# Side-chain swaps in a minibinder against a DUF7674 protein

The target is a DUF7674 domain-containing protein from *Lactococcus lactis*.

Target sequence: MYYYSQAIKLLIDNFYELKEIYDDDEDYYIDLPYIFYESEFVPFIEKEIKENNINKLSSIFNFIEDLYINGDEKLKNLIGVSVIEALCLGPDFNYNMVHPYIGEVTKKEFDRMLNR

Starting binder sequence: GITAEDRQGMRRALERAGAEALRRALEVLARAARDPYKKRLYEQAARDVMDATPRTIRHARKVIQQALHENEGNVELFDEVRRILA

Folding the sequences together gives this model.
């Protein structure tokens, strides 16, 4: 079981690029987990989509699915509003770009956001 | 409830708000906060934004946005902050 209090640690332990960003600005982000995910994780995902990095995208969406399955309600809310919703609002977002990588729980959340 | 469109409108309002509006919003959040740690966080950001620097303004915006996410379902709080930032 993952808890909301672990949100930042979970992210930076799995993606070293985000750890570097967090360490450079820890005082800013330490109390702002929704903001860190929206402001840093989402652009990281968008970059990997643009570069079509299959292995990295698999890792990213496996992480997201794991948080949806094993996270507490507040952590699930964070993923929903700060990651899934934020991705869908991106100007170049296309569902086909993520469909090959998303797990079943993540797919359900995308479907709800996109009215599918 | 609070919709994705509401959240986007709030982002735009925060980007346009001046330091005084941001300070007032943080004071509302501090008064509503039940967690003493969160209360102190909002009070400190409200004091810091009085300096009206790019850094303190950006921080105030993010603290407000974070607080509203953490209080999802509190439509009254969201609406009060929206009125202040209008």

All structures and binding effects described here are computed, and none has been measured.

## R7W

With the starting binder as the baseline, what happens when R7 in helix 1 becomes tryptophan?

Result: Predicted affinity decreases sharply. R7 lies against target V81 and forms a salt bridge with target E85, whereas the W7 design has no reliable bound structure. Tryptophan keeps a nonpolar surface but has no charge, so the lost ion pair or the added bulk may be responsible.

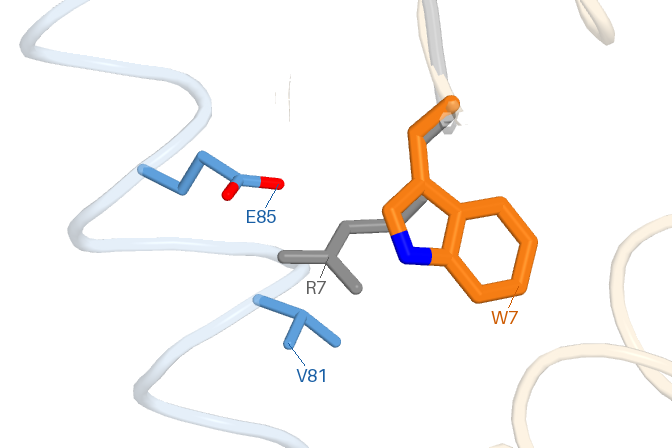
R7W overlaid on the baseline pose near target V81 and E85, with the old side chain gray, the new one orange and target residues blue. Each close-up shows one of several predicted models, with close polar atoms joined by dashes; the description keeps to bonds found in a majority of the models.

## Y37R/H59Y/H69A

How does Y37R in helix 3 fare alongside H59Y and H69A in helix 4?

Result: The predicted effect is strongly negative. In the baseline, Y37 hydrogen-bonds to target D31, H59 rests on target Y28, and H69 touches target Y34 and V81. The new design cannot be placed with confidence. Alanine may leave a gap where the histidine ring was, but no swap can be blamed alone.

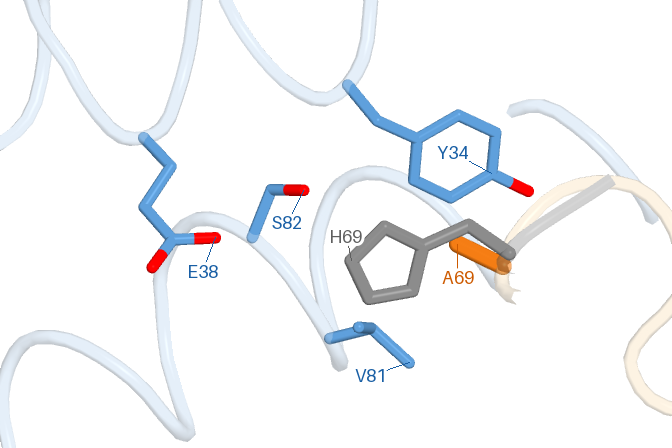
H69A with target Y34, E38, V81 and S82.

## K62M/Q65W/E72W

Suppose three polar residues turn hydrophobic, through K62M and Q65W in helix 4 and E72W in a loop. What follows?

Result: Predicted affinity falls steeply. Baseline K62 contacts target Y28 and I35, while binder Q65 and E72 hydrogen-bond to target E38 and N77, respectively. No dependable pose emerges after the swaps, perhaps because two large rings fit poorly at these polar contacts.

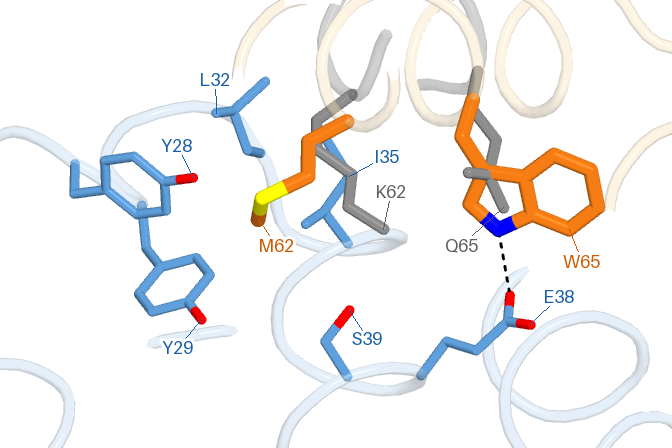
K62M/Q65W near target Y28, I35 and E38.

## A4N

What does a modest step up in size, A4N in helix 1, do?

Result: It brings a large decrease in predicted affinity. A4 sits against target E85, and with asparagine the binding arrangement becomes uncertain. The space may suit a methyl group better than a larger, polar amide.

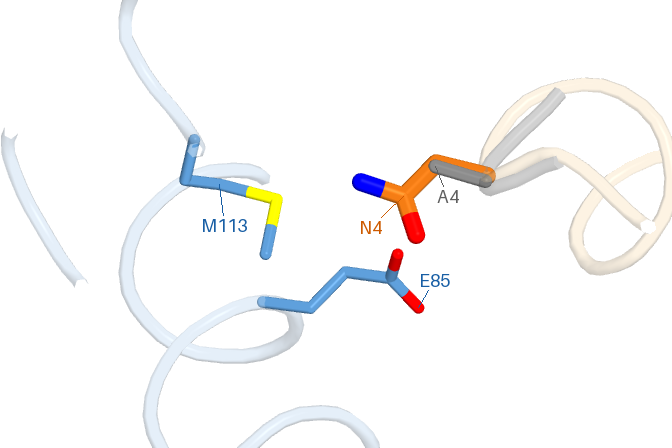
A4N overlaid on the baseline pose beside target E85 and M113.

## Q66K

What if Q66 in helix 4 trades its neutral amide for the charged amine of lysine?

Result: The predicted effect is large and negative. Q66 nestles against target L32, P33, Y34 and I35, hydrogen-bonding to target Y4 and to the backbone of Y34 and I35. The K66 design lacks a trustworthy pose. An amide both donates and accepts hydrogen bonds, so lysine, which only donates, probably cannot sustain this network.

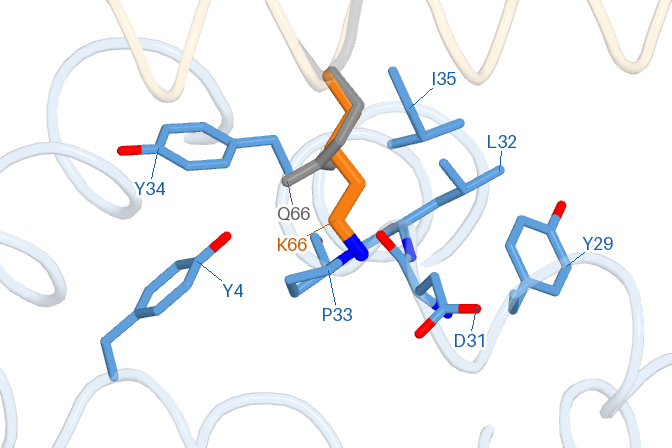
Q66K overlaid on the baseline pose among target Y4, L32, P33, Y34 and I35.

## V63W

Which way does the prediction move when V63 in helix 4 grows into tryptophan?

Result: Predicted affinity decreases greatly. V63 only grazes target L32, while W63 presses against both D31 and L32. Elsewhere, binder L41 loses target D31, and binder E70 no longer lies against target Y4. The ring may gain its contacts by disturbing the surrounding fit.

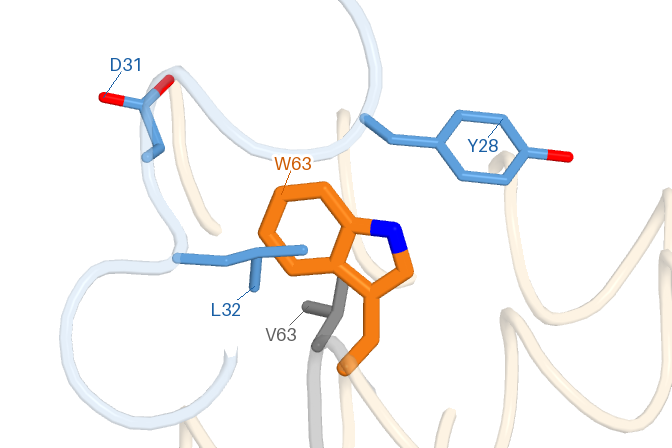
V63W with target Y28, D31 and L32.

## Q66F

How does an aromatic ring, Q66F, compare with the amide in helix 4?

Result: Predicted affinity is far lower. The phenylalanine design gives no clear binding mode. Its ring cannot reproduce the hydrogen bonds from Q66 to target Y4 and the target backbone, which suggests that nonpolar contact is not enough here.

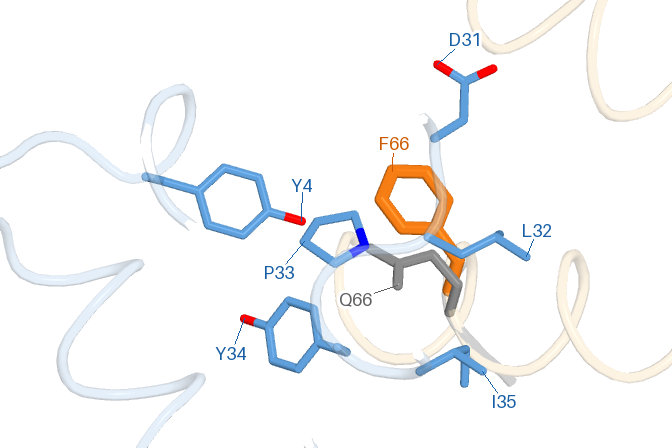
Q66F overlaid on the baseline pose near target Y4, Y34 and I35.

## K38E/Q66V/E72D

What comes of reversing a charge in helix 3 with K38E while shortening two side chains with Q66V and E72D?

Result: The predicted effect is heavily negative. Baseline K38 hardly reaches target D31, whereas Q66 holds its hydrogen-bond network and E72 bonds to target N77. The new contacts cannot be assigned reliably. Losing Q66 could be sufficient, judging from the single swaps there, though the other two may contribute.

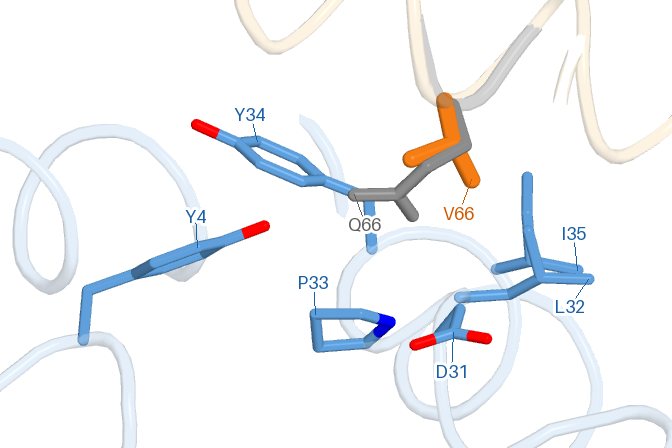
Q66V overlaid on the baseline pose near target Y4, P33, Y34 and I35.

## Q8V/Q65Y/H69W

Now Q8V in helix 1 accompanies two large aromatics in helix 4, Q65Y and H69W. What should we expect?

Result: Predicted affinity drops a long way. Before the swaps, Q8 touches target L89, Q65 meets target I35 and E38, and H69 meets target Y34 and V81. Afterward the complex is too uncertain to read. Two bulky rings a helical turn apart might crowd the interface, but neither is tested alone.

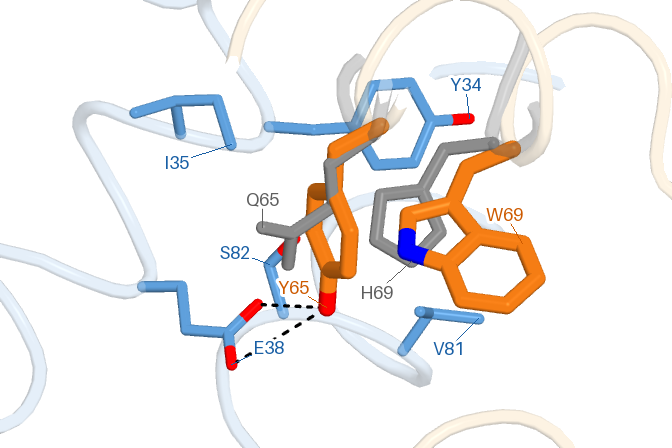
Q65Y/H69W with target Y34, I35, E38 and V81.

## R7I/H59T/H69L

How do branched side chains perform, with R7I in helix 1 and H59T and H69L in helix 4?

Result: A large loss of predicted affinity follows. The swaps remove the charge that pairs with target E85 and the rings that meet target Y28, Y34 and V81. Any of these losses could matter, and there is no convincing pose to help separate them.

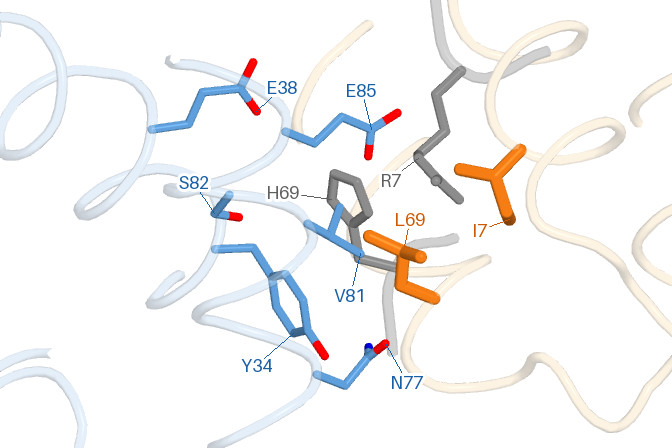
R7I/H69L with target Y34, V81 and E85.

## R11T/E70M/E72D

What happens when R11T in helix 1 and E70M in helix 4 remove two charges, and E72D shortens a loop side chain?

Result: The predicted effect is strongly negative. Baseline R11 forms a salt bridge with target E38, and binder E70 and E72 hydrogen-bond to target Y4 and N77, respectively. The new design's placement is unresolved. Threonine cannot form that bridge and methionine is a poor hydrogen-bond partner, so lost polar contacts are a plausible cause.

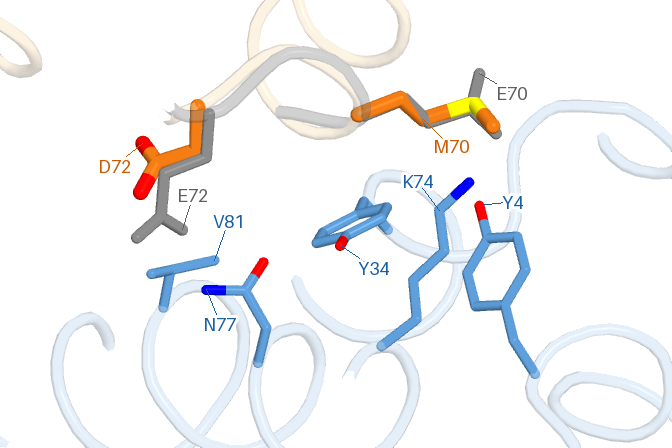
E70M/E72D overlaid on the baseline pose near target Y4, Y34, K74 and N77.

## R7H

What does histidine do in place of R7 in helix 1?

Result: Predicted affinity decreases sharply. R7 reaches target V81 and E85, but the H7 design has no well-defined pose. Histidine is shorter and mostly uncharged at neutral pH, so it probably shares tryptophan's inability to keep the salt bridge.

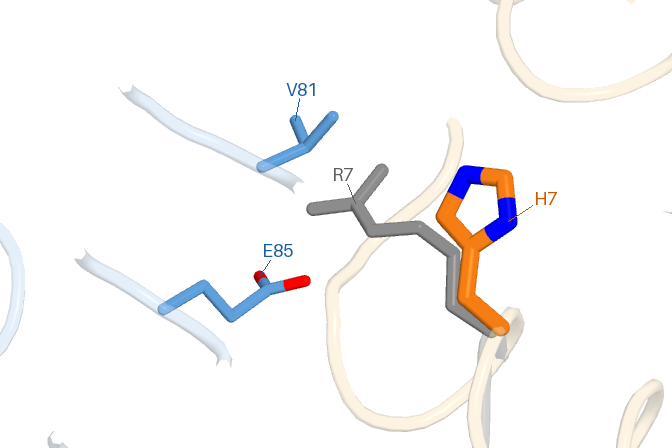
R7H overlaid on the baseline pose beside target V81 and E85.

## K62H

And what does histidine do in place of K62 in helix 4?

Result: Predicted affinity increases greatly, and this design replaces the starting binder as the baseline. H62 keeps lysine's contacts with target Y28 and I35 and adds a hydrogen bond to Y28. Binder R58 also settles against that tyrosine. A compact polar ring may suit this spot because it offers both a flat surface and a hydrogen bond, with less flexibility than lysine.

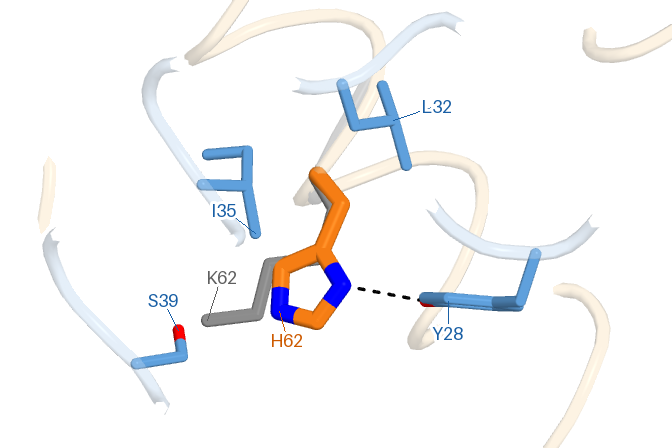
K62H with target Y28, L32, I35 and S39.

## H59R/Q65M/E72Q

With H62 in place, what is the effect of H59R and Q65M in helix 4 plus E72Q in the loop?

Result: The predicted effect is positive, and all three swaps join the baseline. R59 stays against target Y28 and adds a hydrogen bond to its backbone. M65 keeps contact with target I35 but gives up the hydrogen bond to target E38, which binder H69 now bonds to. Q72 preserves the bond to target N77.

Elsewhere, binder R55 gains a salt bridge with target D25, while H69 parts from target V81 and binder E70 from target K74. A firmer hold on Y28 may help, but the credit belongs to the set.

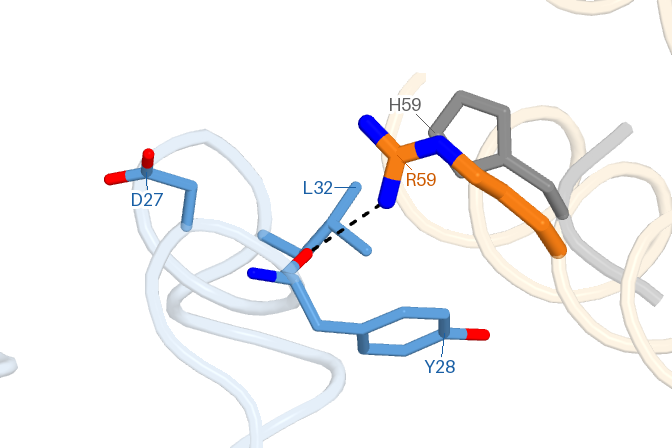
H59R with target D27, Y28 and L32.

## R7L/Y37Q/Q72F

How does this baseline respond to R7L in helix 1, Y37Q in helix 3 and Q72F in the loop?

Result: Predicted affinity decreases, so these swaps are left behind. Neither L7 nor F72 touches the target consistently, whereas R7 engages target V81 and E85 and Q72 bonds to target N77. Q37 retains a hydrogen bond to target D31 but lacks tyrosine's close packing.

Binder R59 and H69 also lose their hydrogen bonds, and M65 leaves target I35. Added contacts from binder V63 and E70 to target L32 and K74, respectively, apparently do not compensate.

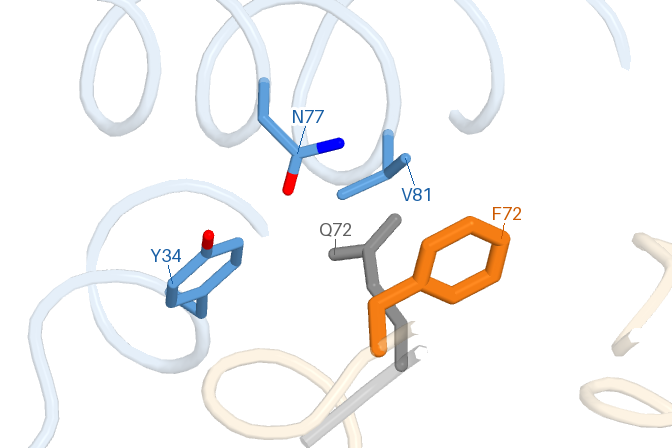
Q72F with target Y34, N77 and V81.

## R55D

What happens when R55D reverses a charge in helix 4?

Result: Predicted affinity is about unchanged, and the baseline keeps R55. The salt bridge to target D25 disappears, and D55 finds no lasting partner. Binder H69 regains target V81, and binder E70 regains target K74. The bridge may be worth little, or the recovered contacts may offset it.

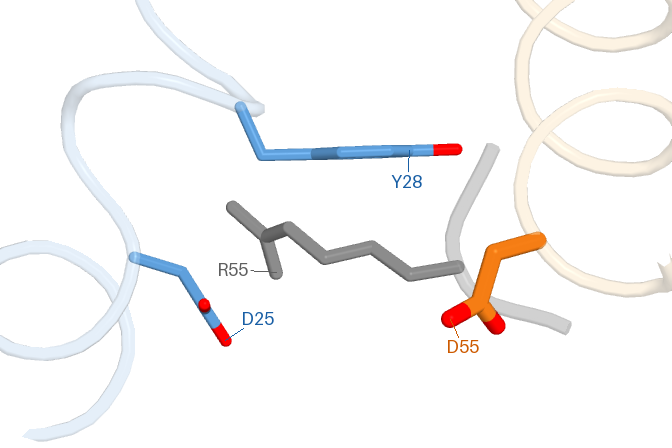
R55D with target D25 and Y28.

## What this target wants from a binder

The best design carries H59R/K62H/Q65M/E72Q. Its predicted affinity is far above that of the starting binder, and its interface is modelled with confidence.

Best binder sequence: GITAEDRQGMRRALERAGAEALRRALEVLARAARDPYKKRLYEQAARDVMDATPRTIRRARHVIMQALHENQGNVELFDEVRRILA

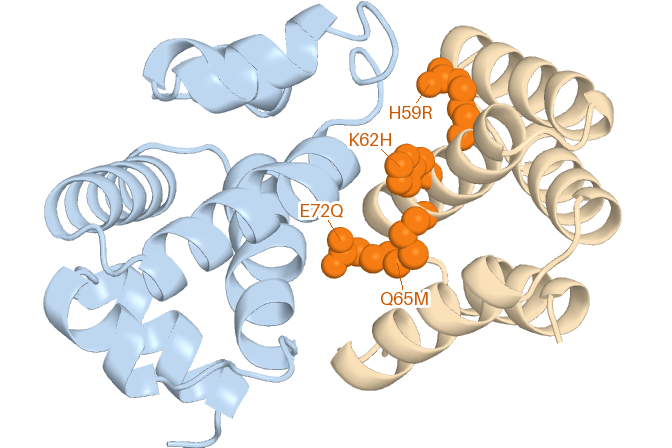
The whole complex, with the target pale blue, the binder pale orange and the side chains of H59R/K62H/Q65M/E72Q as orange spheres.

The predictions favor an interface centred on binder helix 4. Single swaps support glutamine at 66, whose amide bonds to target Y4 and the backbone of Y34 and I35, and histidine at 62, against target Y28 and I35. In helix 1, they favor arginine at 7 and a small residue at 4, both facing target E85.

Binder R59, M65 and Q72 are favored as a group, offering a backbone hydrogen bond at target Y28, a flexible nonpolar chain at target I35 and an amide at target N77. Binder R11, Y37, H69 and E70 supply further polar contacts and seem worth keeping, although they are changed only in combinations. The charge at binder position 55 appears to matter less.

The predictions disfavor tryptophan at 63 and every tested replacement of R7 or Q66. Combinations placing large aromatics at 65, 69 or 72 also fare poorly. Overall, they favor side chains that pair a close fit with a matching hydrogen bond or charge over those that merely add hydrophobic bulk.